# Design review: an antibody Fv against a FluMu N-terminal domain protein

Target, the Mu-like prophage FluMu N-terminal domain-containing protein from bacterium ADurb.Bin236 (possibly one domain of it): MIKIRNLTPGILHIPAAKLRLQGNAVTGVPEITPEIKKQIDAGRIAVVTDEEAAKAPAPKLPAPPADYQKLDEADAIEFVEDATDPKVIQTILQTEQRGSVIKALKERLKEIGDARK

Starting antibody Fv: VH: EVQLQESGPSLVKPSQTLSLTCSVTGDSITNGSWSWIRKFPGNKLEYMGYITRKGRTGYHPSLKSRISITRDTSKNQHYLQLSSVTTEDTATYYCANSDLDYWGEGTLVTVSA VL: DIVLTQSPATLSVTPGDSVSLSCRASQSIDKDLHWYQQKSHESPRLLIKYASTLESGIPSRFSGSGSGTDFTLSINSVETEDFGMYFCQQGYDRYKTFGGGTKLEIK

Predicted structure:
């Protein structure tokens, strides 16, 4: 399998290669077809090594809500318990230092995941 | 500058309800969340519970059947009620913000027959 | 509940001595450990947040260190105003717990 990365921020669709690749995502293909080569030549796709693929940029998460930064612990826990967007929860988890709020964030993320099943 | 002041009776009889007021000046209680803490004789501190800026409460499980924290936003006050008290509830009671950055002066409540 | 064990229970020193107070948690609490001073007839005063961050207005002779389960509050060259009770407090749980305190007293 040859690994390729979509270098663009948007969805790259190559119907002839049956390929639809999210921005910055990596996928395996059995060969570099002429359609894929055109995208490589245009700078929209790169062939990557396994090591380079493991360093793929994480999807960009939304910014935390502006009001969240000002919340003390109990209010932050309340905000988290009412949150419905797992991407917002993941964003907050990147910088949150308060142990009780981190536990609430992880628990809420699990609750949202279970409810969507 | 936000300031907190506890008030209420200093003596309560067993089986009665302990009722305390925390008066907040310098900011609206709807701009923060608030906690009650007590200190027993012998210097043991116990976190009791909190009320959020939206009015949601959380209580320590050991107190959950006896405790109530409420507020009156028009008076800028929040309240502690602890029912069915015994002499073991004798303590100095403090209100504080939920991050425990700043505390009231504390009020000693003695539970005695 | 997370139990915090402070030692020693009492520490008798002469002004000018340097001291260390210990706080040990019953489980890892990362750096979510905070230190308070309480003098007679006063409310607790926050000294240090998150194990090592000195609060504004607290003298630089106070410092904190540690993570996980073992934490230390250090006072370099104790002054007469430093005598009183010292408590550690964990913020790792929603319902906070405090150590039993260390009394710092004049020898």
């Amino acid at each position: 399998m040859i690994k390729i990365r979509n270098l663009t921020p948007g969805i790259l669709h190559i119907p002839a290669a049956k390929l639809r690749l999210q921005g910055n995502a990596v996928t395996g293909v059995p060969e570099i077809t002429p359609e894929i080569k055109k995208q490589i030549d245009a700078g929209r796709i790169a062939v990557v090594t396994d090591e380079e693929a493991a360093k793929a940029p994480a999807p960009k998460l939304p910014a935390p809500p502006a009001d969240y930064q000002k919340l003390d612990e109990a209010d932050a826990i309340e905000f988290v318990e009412d949150a419905t967007d797992p991407k917002v929860i993941q964003t907050i988890l990147q910088t949150e230092q308060r142990g009780s709020v981190i536990k609430a964030l992880k628990e809420r993320l699990k609750e949202i995941g279970d409810a969507r099943k | 500058e936000v300031q907190l002041q506890e008030s209420g009776p200093s003596l309560v009889k067993p089986s009665q309800t302990l009722s305390l007021t925390c008066s907040v000046t310098g900011d609206s209680i709807t701009n923060g969340s608030w906690s009650w803490i007590r200190k027993f004789p012998g210097n043991k501190l116990e976190y009791m519970g909190y009320i959020t800026r939206k009015g949601r409460t959380g209580y320590h499980p050991s107190l959950k059947s006896r405790i109530s924290i409420t507020r009156d936003t028009s008076k800028n006050q929040h309240y502690l009620q602890l029912s069915s008290v015994t002499t073991e509830d004798t303590a100095t009671y403090y209100c504080a913000n939920s991050d425990l950055d700043y505390w009231g002066e504390g009020t000693l409540v003695t539970v005695s027959a | 509940d997370i139990v915090l064990t402070q030692s020693p229970a009492t520490l008798s020193v002469t002004p000018g001595d340097s001291v260390s107070l210990s706080c040990r948690a019953s489980q890892s609490i990362d750096k979510d450990l905070h230190w308070y001073q309480q003098k007679s007839h006063e409310s607790p005063r926050l000294l240090i947040k998150y194990a090592s961050t000195l609060e504004s207005g607290i003298p630089s002779r106070f410092s904190g260190s540690g993570s996980g389960t073992d934490f230390t509050l250090s006072i370099n060259s104790v002054e007469t105003e430093d005598f009183g009770m010292y408590f550690c407090q964990q913020g790792y749980d929603r319902y906070k717990t405090f150590g039993g305190g260390t009394k710092l007293e004049i020898k």

The site is largely helical and acidic. Target D72, E73, D75, E78, E81 and D82 surround the nonpolar A74 and I77, while R98, G99, S100 and K103 form a neighbouring patch. The heavy chain faces the acidic stretch, and the light chain reaches both regions. Residues are numbered sequentially along each chain, not by an antibody scheme.

All structures and effects on binding here are computational predictions, not measurements. Each round is compared with the baseline, the best design up to that point.

## 1. Heavy-chain T52→P

With T52→P in CDR-H2, predicted binding is about the same. Threonine packs against target A74 and E78 and hydrogen-bonds to E78. Proline keeps the packing and adds target D75, but loses the hydrogen bond. The backbone of heavy-chain K54, G55 and R56 now bonds to E78, which may compensate, although the R56 salt bridge to E78 and the light-chain G91 backbone bond to target S100 disappear. T52 stays.

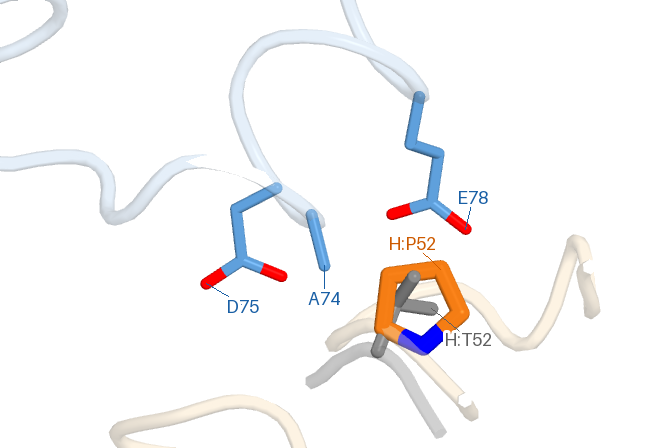
Heavy-chain T52→P beside target A74, D75 and E78, with the old side chain gray, the new one orange and target residues blue. Only one of the repeated predictions is pictured each time, with dashes for its possible hydrogen bonds; the text counts only contacts that most of the models share.

## 2. Heavy-chain S33→A and S98→V

Combining S33→A in CDR-H1 with S98→V in CDR-H3 makes predicted binding far weaker. In the baseline, the S33 backbone hydrogen-bonds to target D72, and S98 grazes target D72, E73 and A74. The variant cannot be placed reliably on the target. Branched valine may crowd this polar spot, but the effects of the two substitutions cannot be separated. Neither is kept.

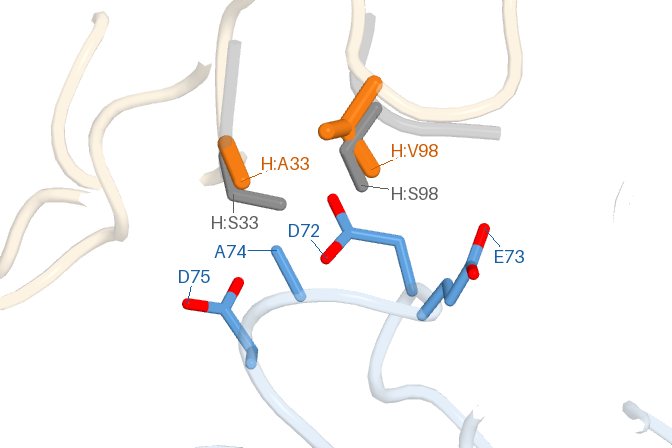
Heavy-chain S33→A and S98→V with target D72, E73, A74 and D75.

## 3. Heavy-chain R56→N

Predicted affinity falls with R56→N in CDR-H2. Arginine packs against target E78 and forms salt bridges with E78, E81 and D82. The shorter, neutral asparagine packs and hydrogen-bonds only at E78. Elsewhere, heavy-chain R53 gains packing on target L71, and heavy-chain D99 loses its packing on target D72. The acidic cluster probably favors arginine's reach and charge, and R56 stays.

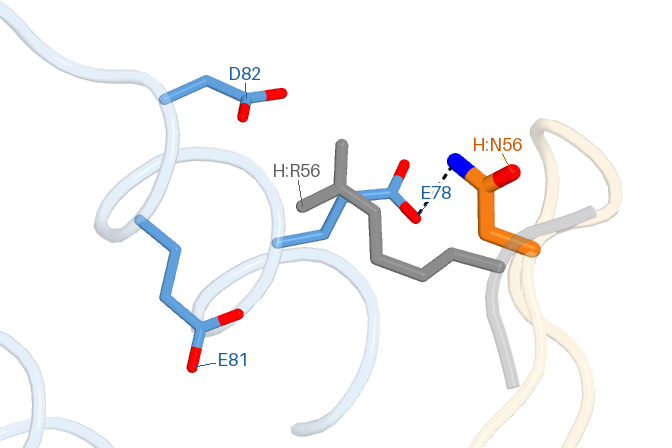
Heavy-chain R56→N with target E78, E81 and D82.

## 4. Heavy-chain G32→A

G32→A in CDR-H1 leaves predicted affinity essentially unchanged. Both residues only brush target D72 and D75, so the added methyl group seems to fit without contributing. The baseline keeps glycine.

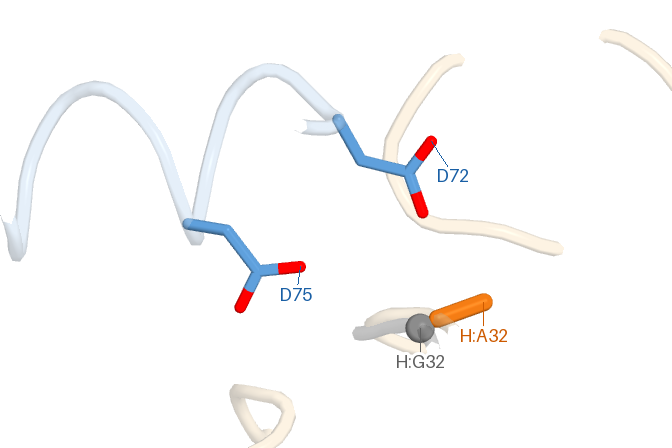
Heavy-chain G32→A with target D72 and D75.

## 5. Heavy-chain S98→T and light-chain Y50→I

The design carrying heavy-chain S98→T and light-chain Y50→I is predicted to bind more weakly. Threonine packs against target A74, which serine only grazed. In CDR-L2, tyrosine packs against target R98, whereas isoleucine makes no lasting contact. The light-chain G91 backbone bond to target S100 also goes. Aromatic rings pair well with arginine, so losing tyrosine may be costly, but threonine's extra bulk could also be responsible. Both substitutions are dropped.

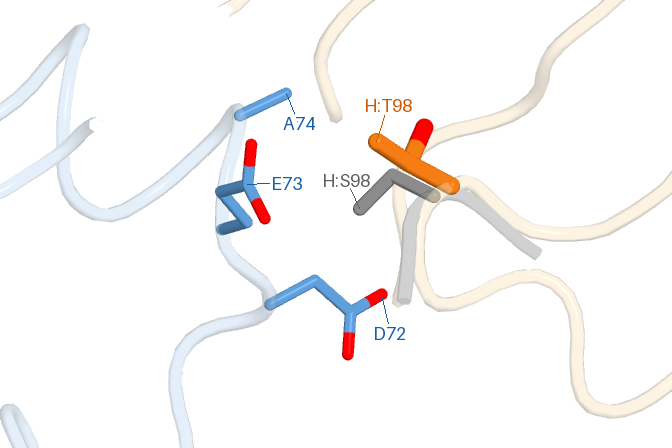
Heavy-chain S98→T with target D72, E73 and A74.

## 6. Light-chain R94→H

After R94→H in CDR-L3, predicted binding is weaker. Arginine packs against target I77 and forms a salt bridge with target E81. Histidine, shorter and mostly uncharged, hardly reaches I77 and loses the bridge. The position appears to need a long side chain ending in a positive charge, so R94 remains.

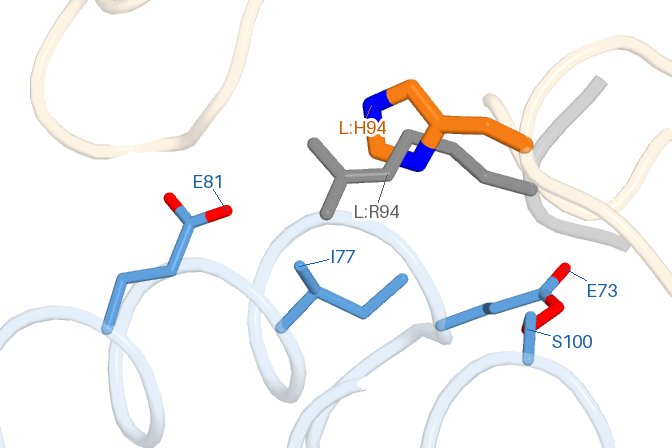
Light-chain R94→H with target E73, I77, E81 and S100.

## 7. Heavy-chain S33→G and G58→A

With S33→G in CDR-H1 and G58→A in CDR-H2, predicted affinity rises. Glycine preserves serine's backbone hydrogen bond to target D72, and position 58 has no persistent target contact either way. Heavy-chain D99 no longer holds its negative charge close to D72, though heavy-chain R53 loses its salt bridge with target D75. Reduced repulsion may contribute, but neither substitution can be credited alone. Both enter the baseline.

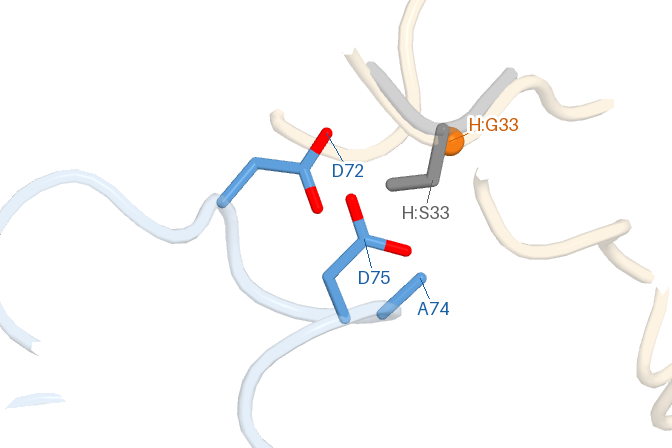
Heavy-chain S33→G with target D72, A74 and D75.

## 8. Light-chain G91→S

The CDR-L3 substitution G91→S gives a design that is predicted to bind more tightly. In this baseline, glycine only skims target E73, G99 and S100, and serine likewise skims E73 and S100. Next door, light-chain Y92 gains packing on target G99 and a backbone hydrogen bond to target K103, while light-chain D93 loses its salt bridge to K103. The benefit may be indirect, since replacing glycine restricts a loop's backbone. S91 is carried forward.

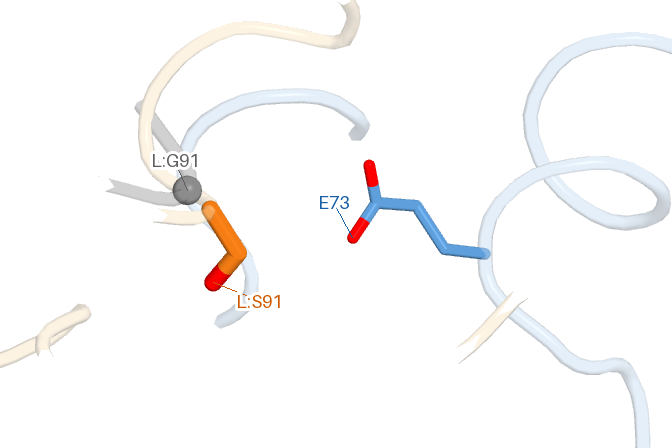
Light-chain G91→S with target E73.

## 9. Heavy-chain Y50→R and R56→Y

Predicted affinity falls sharply when Y50→R and R56→Y are made together in CDR-H2. Position 50 still packs against target A74 and position 56 against target E78, but the salt bridges to E78, E81 and D82 vanish, and the new arginine forms none. Heavy-chain G33 and R53 lose contacts with target D75, heavy-chain T52 slips off A74, and heavy-chain D99 again nears the like-charged target D72. Light-chain D30 and D32 gain packing on target G99.

As in round 3, removing R56 probably hurts, though placing a charge against nonpolar A74 may add to the cost. The baseline stands.

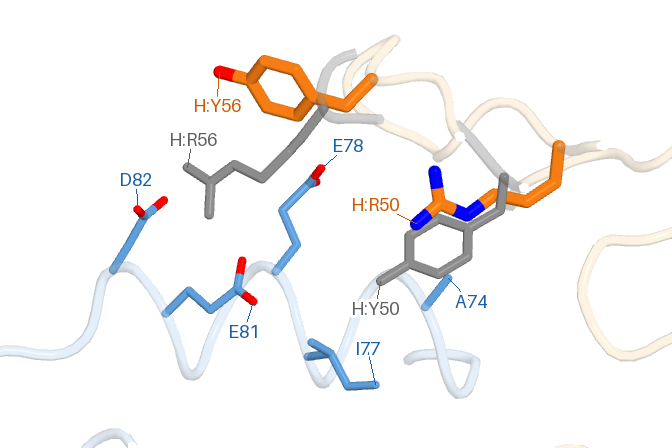
Heavy-chain R56→Y and Y50→R with target A74, I77, E78, E81 and D82.

## 10. Light-chain D32→N

D32→N in CDR-L1 has no clear effect on predicted binding. Both side chains hydrogen-bond to the backbone of target G99, suggesting that the charge is dispensable. Light-chain S91 gains a backbone bond to target S100, while light-chain Y92 loses the contacts it gained in round 8. D32 is retained.

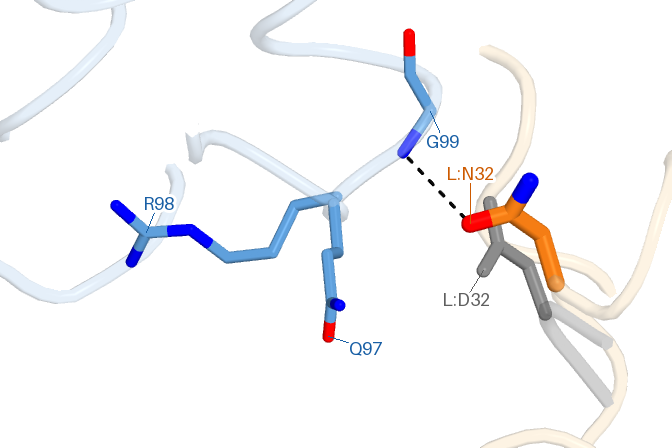
Light-chain D32→N with target Q97, R98 and G99.

## 11. Heavy-chain S98→K

With S98→K in CDR-H3, the Fv is predicted to bind far more weakly. In the current baseline, serine packs against target D72 and hydrogen-bonds to the backbone of target A74. With lysine, no dependable binding arrangement emerges. A positive charge might seem suited to the nearby acids, but there is probably no room for so long a side chain. S98 stays.

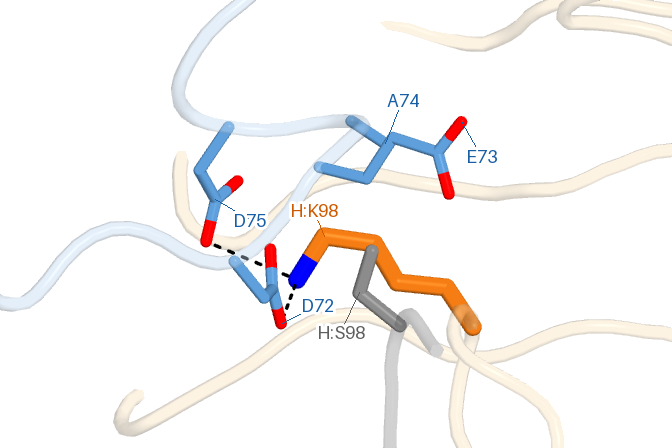
Heavy-chain S98→K with target D72, E73, A74 and D75.

## 12. Light-chain S91→A

Predicted affinity holds steady with S91→A in CDR-L3. Serine only skims target E73 and S100, while alanine makes a backbone-to-backbone hydrogen bond with S100. Light-chain Y92 again loses its round 8 contacts, and heavy-chain D99 moves close to target D72.

Neither the serine hydroxyl nor those Y92 contacts therefore seem essential to the round 8 gain. Having a small side chain in place of glycine may be enough. The baseline keeps serine.

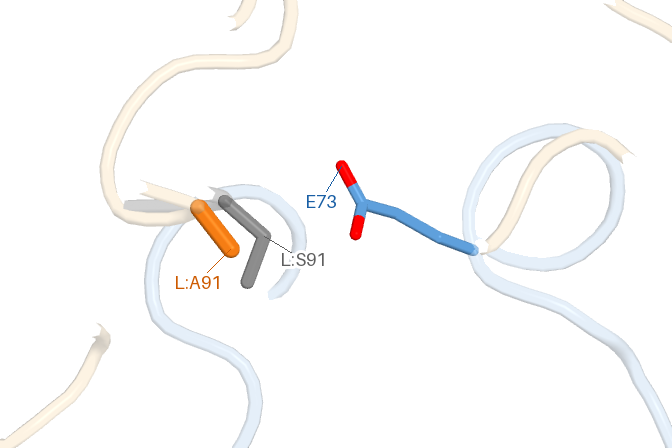
Light-chain S91→A with target E73.

## 13. Light-chain K31→R

K31→R in CDR-L1 gives much the same predicted binding. Neither residue consistently touches the target, and the charge is conserved. The substitution is not adopted.

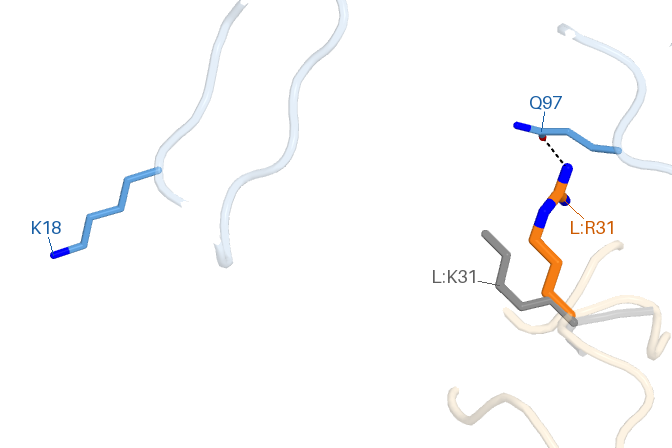
Light-chain K31→R with target K18 and Q97.

## 14. Light-chain R94→N and K96→H

Predicted binding is much weaker with R94→N and K96→H together in CDR-L3. In the baseline, R94 packs against target I77 and pairs with E81, while K96 forms a salt bridge with target E73. The variant's position on the target is uncertain. Removing both positive charges from an acidic surface is a plausible cause, consistent with round 6, but the share due to K96 is unknown. Both original residues remain.

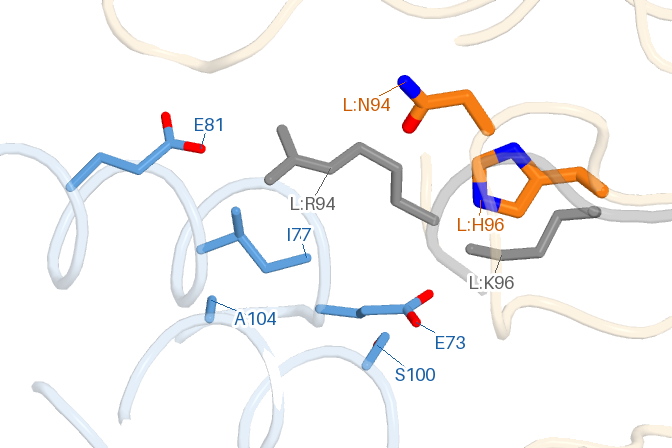
Light-chain R94→N and K96→H with target E73, I77, E81, S100 and A104.

## 15. Heavy-chain S98→W

S98→W in CDR-H3 causes a large fall in predicted affinity. Serine fits against target D72 and the A74 backbone, whereas the tryptophan variant yields no trustworthy complex. Lysine and tryptophan differ chemically but are both large, which points to limited space. Rounds 2 and 5 fit this reading, although each includes another substitution. Serine stays.

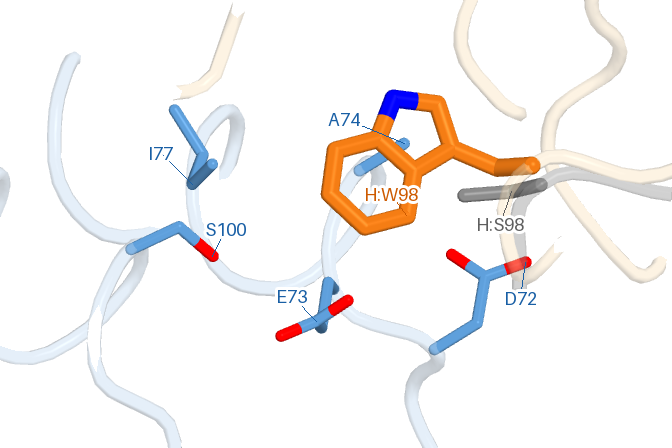
Heavy-chain S98→W with target D72, E73, A74, I77 and S100.

## 16. Heavy-chain N31→A

For N31→A in CDR-H1, predicted binding is comparable to the baseline. Neither side chain makes a sustained target contact, which probably explains the tolerance. N31 is kept.

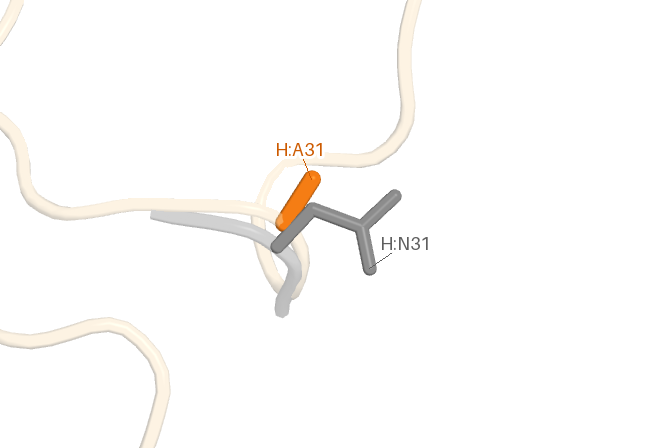
Heavy-chain N31→A, with no target residue close enough to be drawn.

## The resulting design

The best design comes from round 8 and carries heavy-chain S33→G and G58→A with light-chain G91→S. It is predicted to bind far more tightly than the starting Fv, and its interface is modelled with confidence.

Final sequence: VH: EVQLQESGPSLVKPSQTLSLTCSVTGDSITNGGWSWIRKFPGNKLEYMGYITRKGRTAYHPSLKSRISITRDTSKNQHYLQLSSVTTEDTATYYCANSDLDYWGEGTLVTVSA VL: DIVLTQSPATLSVTPGDSVSLSCRASQSIDKDLHWYQQKSHESPRLLIKYASTLESGIPSRFSGSGSGTDFTLSINSVETEDFGMYFCQQSYDRYKTFGGGTKLEIK

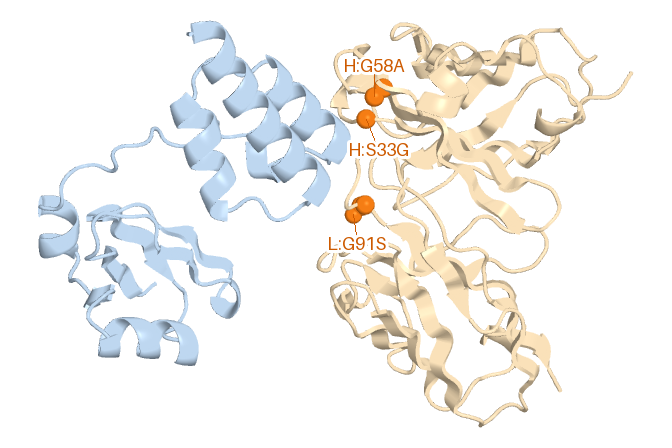
The final complex, with the target pale blue, the binder pale orange and side chains that differ from the start shown as orange spheres.

## What this target wants from a binder

The predictions favor long, positive side chains facing the acidic helix. Heavy-chain R56 pairs with target E78, E81 and D82, and light-chain R94 spans target I77 and E81. Light-chain K96 pairs with target E73, though it is never tested alone.

Near target D72 to D75, the predictions favor small residues: serine at heavy-chain 98 and glycine at heavy-chain 33, the latter tested only alongside A58. Heavy-chain Y50, T52, R53 and K54 supply packing across target A74, D75 and E78, with proline tolerated at 52. Heavy-chain D99 bonds to the target E73 backbone despite the nearby like charge.

Around target G99 to K103, the modelled interface uses a hydrogen-bonding aspartate or asparagine at light-chain 32, together with light-chain Y92. Serine or alanine is favored at light-chain 91.

The predictions argue against bulk at heavy-chain 98, even when positively charged, and against shorter, neutral replacements for heavy-chain R56 or light-chain R94. The substitutions tried at heavy-chain 31 and 32 and light-chain 31 bring no predicted gain.